Interviewer: The target is Mini-ribonuclease 3 from Eubacteriales: MSSEQKLEYIHPSVLAFLGDAAYELHVRRAMIDTGEFHSDMLHRKAVHFVRAESQAIAIKALLPELSEEEQALVKRARNKKVSSQPRHADPVSYKWATAFEALLGYWVLKGEDEKVKEVSLRAMEIIRKSRVPERCPQKGEPAPQKEDSHE

The starting minibinder is: DEDEDEQIEQLFDLLIKRYARAAAAGSSSARIIEAILKLFLAKLRRYVDDELADPGSSSESAASRRRLRDKYKSWIARRSEIVRRAAQ

Modelled complex:
Amino acid sequence: MSSEQKLEYIHPSVLAFLGDAAYELHVRRAMIDTGEFHSDMLHRKAVHFVRAESQAIAIKALLPELSEEEQALVKRARNKKVSSQPRHADPVSYKWATAFEALLGYWVLKGEDEKVKEVSLRAMEIIRKSRVPERCPQKGEPAPQKEDSHE
Amino acid sequence: DEDEDEQIEQLFDLLIKRYARAAAAGSSSARIIEAILKLFLAKLRRYVDDELADPGSSSESAASRRRLRDKYKSWIARRSEIVRRAAQ
């Protein structure tokens, strides 16, 4: 059974969970590759690129360049009911951010790995140029992934 | 949501199969997929540790949170082992 048959049954919220991981991977890699950040600062700067308001800016700028199928996915994911909304995210931004992540998750499942990387890097550039304020990181956010540093 | 939980399992199974194929082919995609799987499991582990292990932040009953926590802990352990074996 091909992996593409299963893509038709995947809810956008599940795709977004996958896309969240994929986007964060490429954000972290890009920061390490540039040498701009010490490892402790990597997490704090990564939050700026992955927060809902930043992702919303990125996907809105990208939307006109997407295929009709991809635009339809983004619109479905944006309109999908979510089980809970983060307390610190504006509702409109959260819905757009979910759609951005669902699009990336969709590409991961299609095996479009280079496109996931390329679009993630373009999103970072869009966010950097937009200068979305990130004055105070949320105190309640989890620590960096202890599991990865356990070794 | 129960439907979303089932789809998360289906998604993981699909990614593991894709990883195995990419690794067997020597594709550069294998390393990308492995990294995504590890980060996915780490994010789920953090959710279990932060949102489900303590009674304080959710309106769900203590019994319901304990059942979800146990479910996800078992699921994470099995999938971490699958990723480890596939990386060999």

Designer: Every structure and outcome here comes from a computed prediction of the interface, not from measurement.

Interviewer: The first swap is R18A. Binder R18 rests against target L109 and K110 and hydrogen-bonds to the L109 backbone. Should I expect a boost in binding?

Designer: No, expect a decline. The binder can no longer be placed confidently, perhaps because alanine has neither arginine's reach nor its hydrogen-bonding tip. The starting design remains our reference.

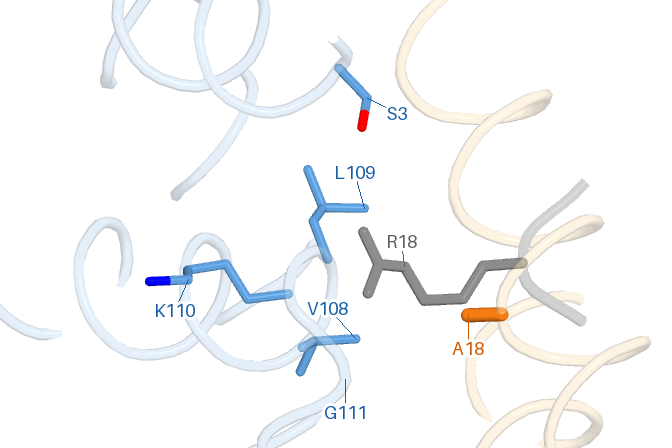
R18A near target L109 and K110, with the old side chain gray, the new one orange and target residues blue. Here and below, any dashes link polar atoms that lie close in one sampled model; the text goes by what most predictions agree on, which may be fewer bonds.

Interviewer: Good or bad for binding: I8F/R18Y/K43F? Besides R18, this replaces I8, which touches target V14, and K43, which forms salt bridges with target D20 and E24.

Designer: Very bad, by prediction, and no reliable pose emerges. Phenylalanine cannot pair with those acids, which is a plausible cost, but any of the swaps could contribute.

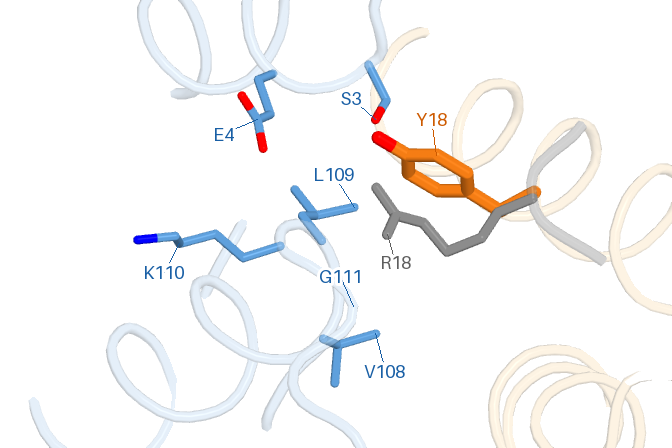
R18Y near target L109 and K110, with the variant overlaid on the earlier pose.

Interviewer: Binder L39 lies against target A21, E24 and L25, while binder A42 and D50 have no steady partners. Does L39I/A42R/D50R weaken or strengthen binding?

Designer: It strengthens predicted binding and becomes the reference. I39 keeps target A21 and L25, and R50 stays unengaged. R42 forms a salt bridge with target E24, despite the target's like-charged R28 nearby. That bridge may help, though its effect isn't isolated.

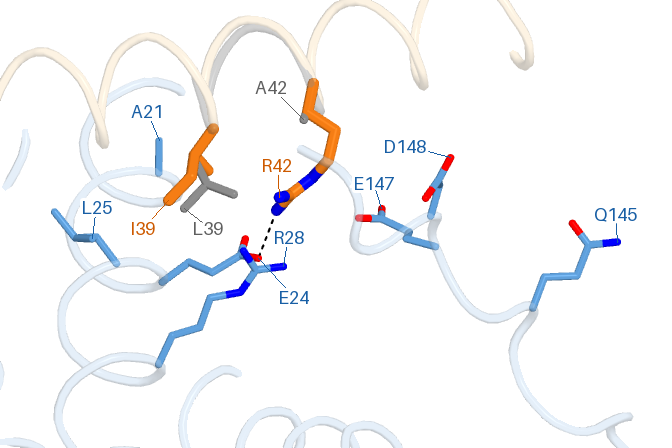
L39I and A42R beside target A21, E24, L25 and R28.

Interviewer: L14I changes a first-helix leucine that leans on target L109. Keep or toss, binding-wise?

Designer: Either, as modelled binding is about the same. I14 touches target S3 instead, suggesting some latitude at this position. The reference retains leucine.

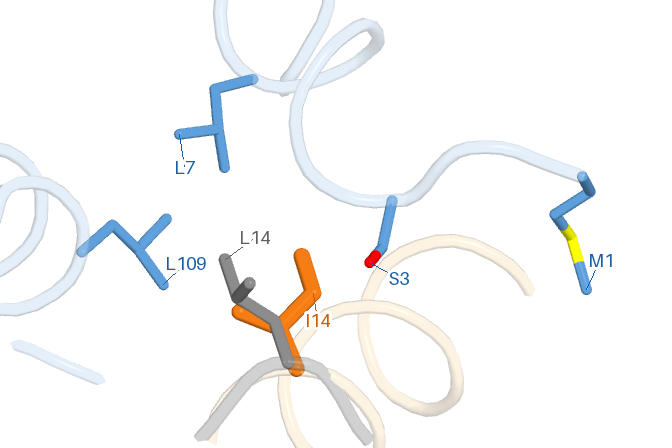
L14I with target S3, L7 and L109.

Interviewer: Binder L11 nestles among target I10, V14 and L109. Would L11N be worth keeping?

Designer: No, predicted binding declines sharply, and the binder's placement becomes uncertain. A polar amide probably fares poorly among these hydrophobic side chains, giving up water without finding hydrogen-bond partners.

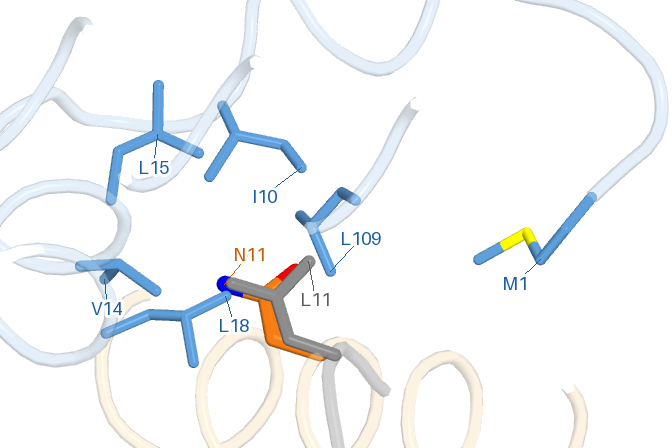
L11N amid target I10, V14, L18 and L109.

Interviewer: Binder E4 hydrogen-bonds to target H11 and touches V14, and binder L15 meets target L18. Does E4L/L15F sacrifice binding strength?

Designer: Yes, the prediction is weaker. L4 keeps only target V14, F15 meets target L18 and V108, and binder K43 leaves target A21. The lost hydrogen bond or the bulkier ring could be responsible.

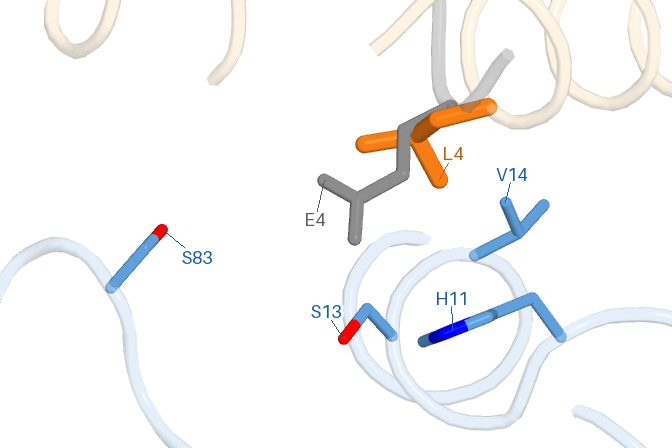
E4L near target H11, S13 and V14.

Interviewer: L14H/A35V/I36M alters the binder's contact with target L109, plus second-helix residues covering target A22 and L25. Should I expect a boost?

Designer: No, a decline is expected. H14 only grazes target L109, V35 keeps L25, and M36 holds A22 but trades L25 for V108. Disturbed packing may outweigh a new salt bridge from binder R18 to target D113.

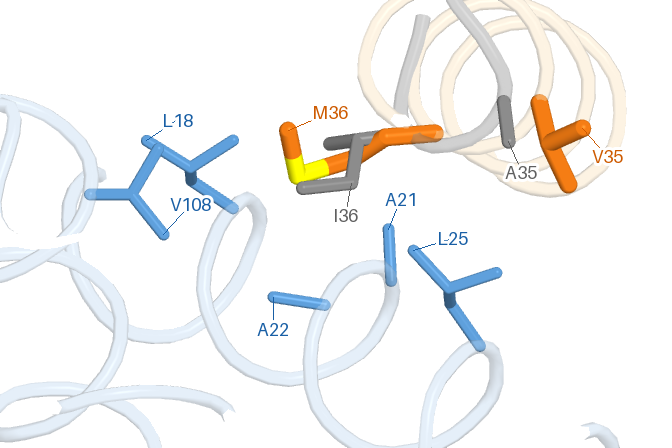
I36M and A35V with target A22, L25 and V108.

Interviewer: Binder R65, in the third helix, has no steady contact with the target. Good or bad: R65H?

Designer: Good, according to the prediction, so this is now the reference. H65 makes no lasting contact either, so the contacts don't explain the gain.

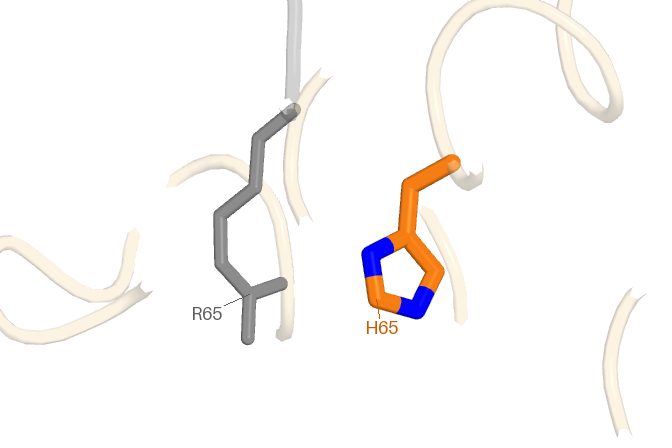
R65H, with the old binder overlaid on the new pose and no target residue near enough to draw.

Interviewer: Binder L44 sits against target F17. Does L44Y weaken or strengthen binding?

Designer: Neither; computed binding is steady, and leucine stays. Y44 still meets F17, so either side chain seems able to cover that ring. Elsewhere, binder L15 loses target L18, and binder I39 loses target E24.

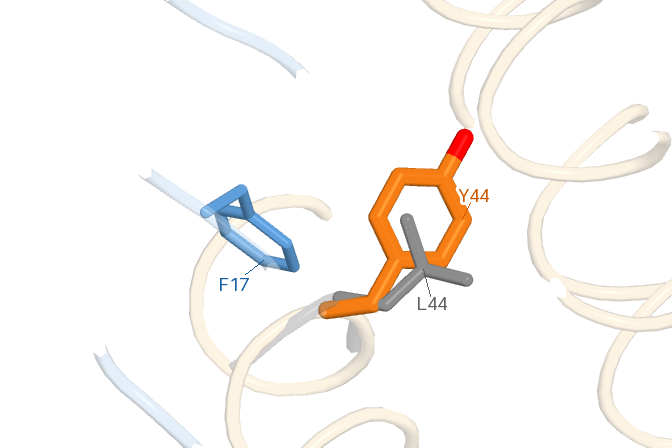
L44Y beside target F17.

Interviewer: I8M replaces the first-helix isoleucine on target V14. Keep or toss?

Designer: Keep; predicted binding improves, and the swap joins the reference. M8 touches both V14 and F17 on the target, although binder L15 loses target L18. Methionine's longer, flexible chain probably helps by spanning more of this hydrophobic surface.

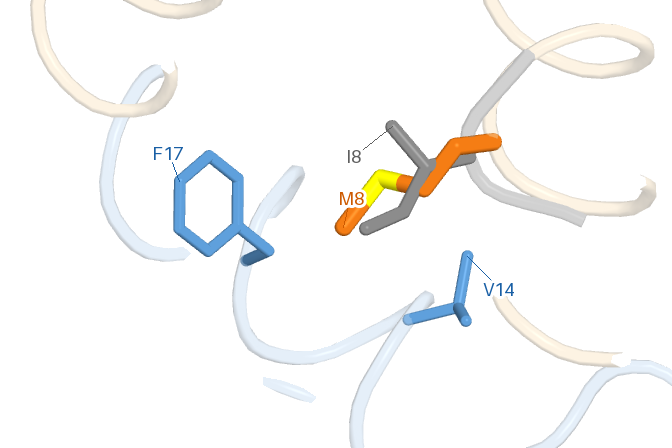
I8M with target V14 and F17.

Interviewer: Binder Q7 hydrogen-bonds to the target backbone at Y9 and H11, S29 brushes target D113, and I39 covers target A21, E24 and L25. Would Q7L/S29T/I39L be worth adopting?

Designer: No, modelled binding falls steeply, leaving no dependable pose. Leucine's side chain cannot make glutamine's hydrogen bonds, and I39L merely restores the starting residue. That makes Q7L my main suspect, though the swaps aren't separated.

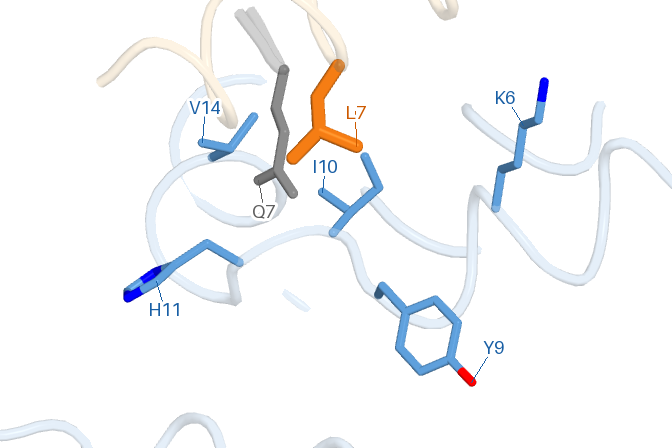
Q7L near target Y9, I10 and H11, with the variant overlaid on the earlier pose.

Interviewer: Binder L11 now contacts target V14, L18 and L109. Does L11A sacrifice strength?

Designer: Yes, predicted strength drops. A11 reaches only target L109. Binder E4 and Y47 lose target V14 and F17 respectively, while binder L15 gains target V108. In this reference, alanine seems too small to fill the space.

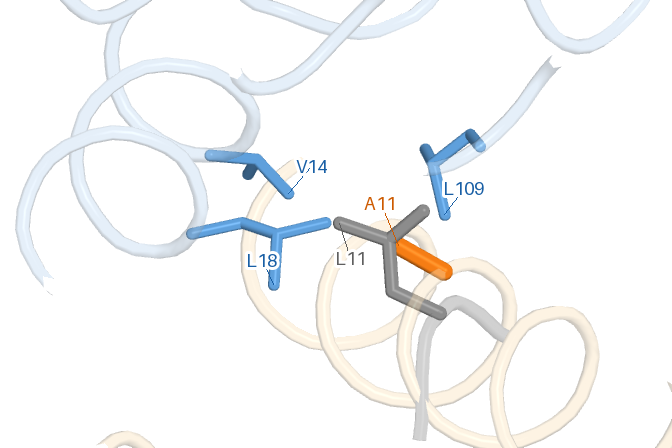
L11A facing target V14, L18 and L109.

Interviewer: Binder L14 now just skims target L109, and A35 rests on target L25. Should I expect L14N/A35G to boost binding?

Designer: No, expect little change, so the reference stands. N14 has no steady partner, and G35 hardly reaches L25. Binder K43 loses target A21, while binder R18 exchanges its hydrogen bond to target L109 for a salt bridge with D113. The contacts given up may be minor, or offset by that bridge.

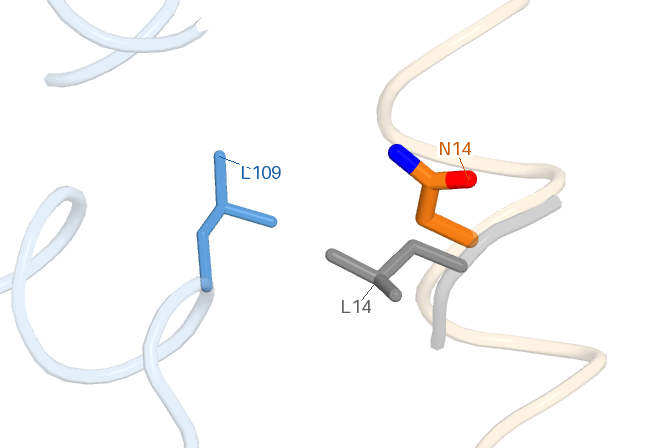
L14N next to target L109.

Interviewer: Binder D70 is another third-helix residue without a steady target partner. Good or bad: D70A?

Designer: Bad, with a large predicted loss. A70 is also unengaged, and binder L15, R18 and S29 actually gain contacts, so the interface doesn't account for it. The aspartate might matter to the binder's own fold, but that is a guess.

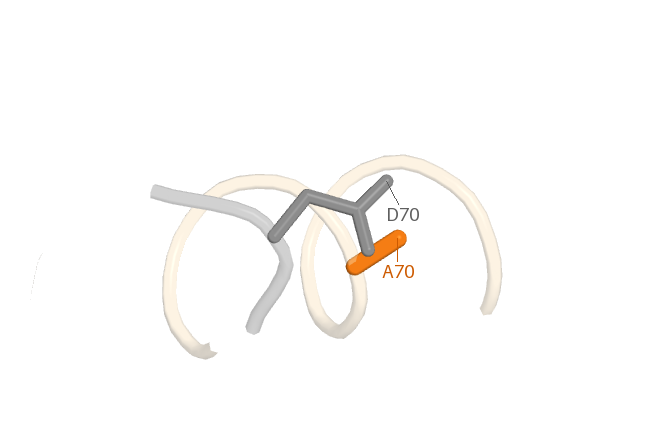
D70A, with the old binder overlaid on the new pose and no target residue within drawing range.

Interviewer: Binder D5 has no regular contact, and I32 lightly touches target L25. Does D5A/I32T weaken or strengthen binding?

Designer: It strengthens modelled binding, and both swaps enter the reference. A5 stays free, and T32 grazes target L25 and R29. Binder L15 regains target L18 and binder R18 settles against target L109 and G111, while binder E4 lets go of target H11, S13 and V14. The benefit may come indirectly, from a shift in seating.

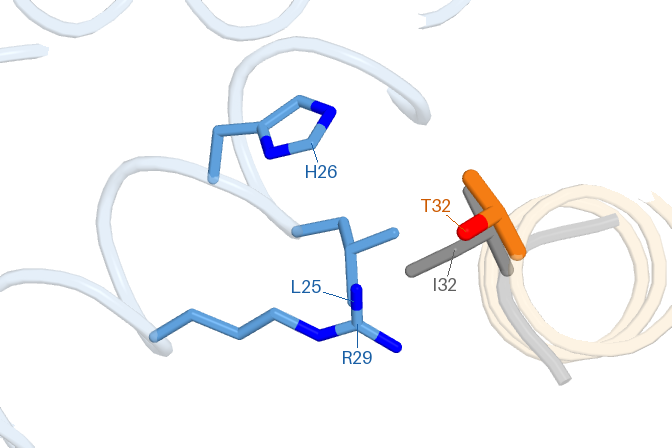
I32T near target L25, H26 and R29.

Interviewer: L14N/S57G changes the leucine on target L109 and a binder loop residue with no steady contact. Keep or toss?

Designer: Toss; predicted binding worsens. N14 still meets target L109, but binder R18 stops resting there, even as T32 gains a hydrogen bond to target R29. L14N was tolerated alongside A35G, so the cost could reflect the altered reference or a floppier loop.

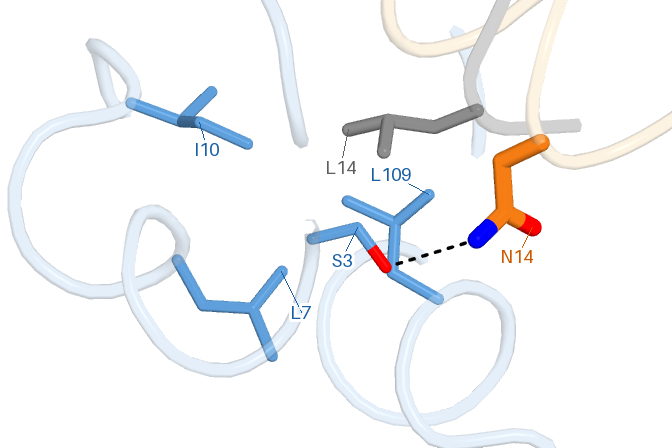
L14N among target S3, L7, I10 and L109.

Interviewer: Would L11A/A35G be worth keeping? Binder L11 still touches target V14, L18 and L109, and A35 touches target L25.

Designer: Not especially; computed binding barely changes, and the reference stays. Both smaller residues make only glancing contact, and binder L15 and I36 lose target L18 and L25 respectively. Binder T32 gains a hydrogen bond to target R29, which might compensate. Since L11A alone hurt earlier, its cost appears to depend on context.

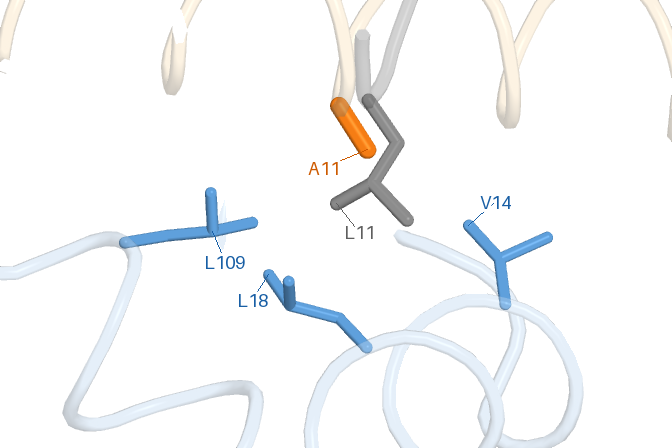
L11A with target V14, L18 and L109.

Interviewer: Binder L15 lies against target L18. Does L15W sacrifice binding strength?

Designer: Yes, a great deal of it in the prediction. W15 meets target V108 instead of L18, and binder L14 loses target L109. New contacts from binder Q7 and T32 don't rescue it. Tryptophan is probably too bulky to sit where leucine does.

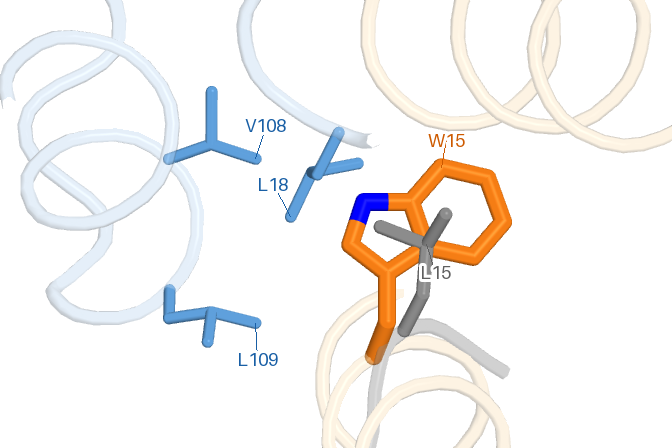
L15W beside target L18, V108 and L109.

Interviewer: Which design comes out best overall?

Designer: The one carrying D5A/I8M/I32T/L39I/A42R/D50R/R65H. It is predicted to bind far better than the start, with a confidently modelled interface. Its sequence is: DEDEAEQMEQLFDLLIKRYARAAAAGSSSARTIEAILKIFLRKLRRYVDRELADPGSSSESAASHRRLRDKYKSWIARRSEIVRRAAQ

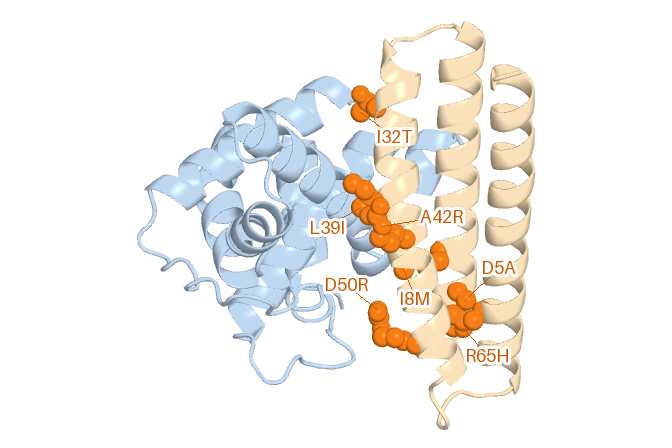
The final complex, with the target pale blue, the binder pale orange and side chains that differ from the start as orange spheres.

Interviewer: What does this target want from a binder?

Designer: The predictions favor two helices presenting a fitted hydrophobic face. On the first, flexible M8 spans target V14 and F17, while leucines at 11, 14 and 15 together cover target V14, L18 and L109. On the second, A35, I36 and I39 cover target A21, A22 and L25, and the larger F40, L44 and Y47 gather around target F17.

They also favor polar partners around that face: binder Q7 for the target's H11 backbone, long, positive R18 for its V108 backbone and D113, S29 for D113, and K43 for D20 and E24. Binder positions 14 and 44 accept some alternatives without predicted gain.

The predictions argue against asparagine at binder position 11, tryptophan at 15 and alanine at 18. Replacing Q7 or K43 with hydrophobic residues looks risky too, though that evidence comes from combined swaps. In the third helix they favor H65 and keeping D70, for reasons the contacts don't reveal.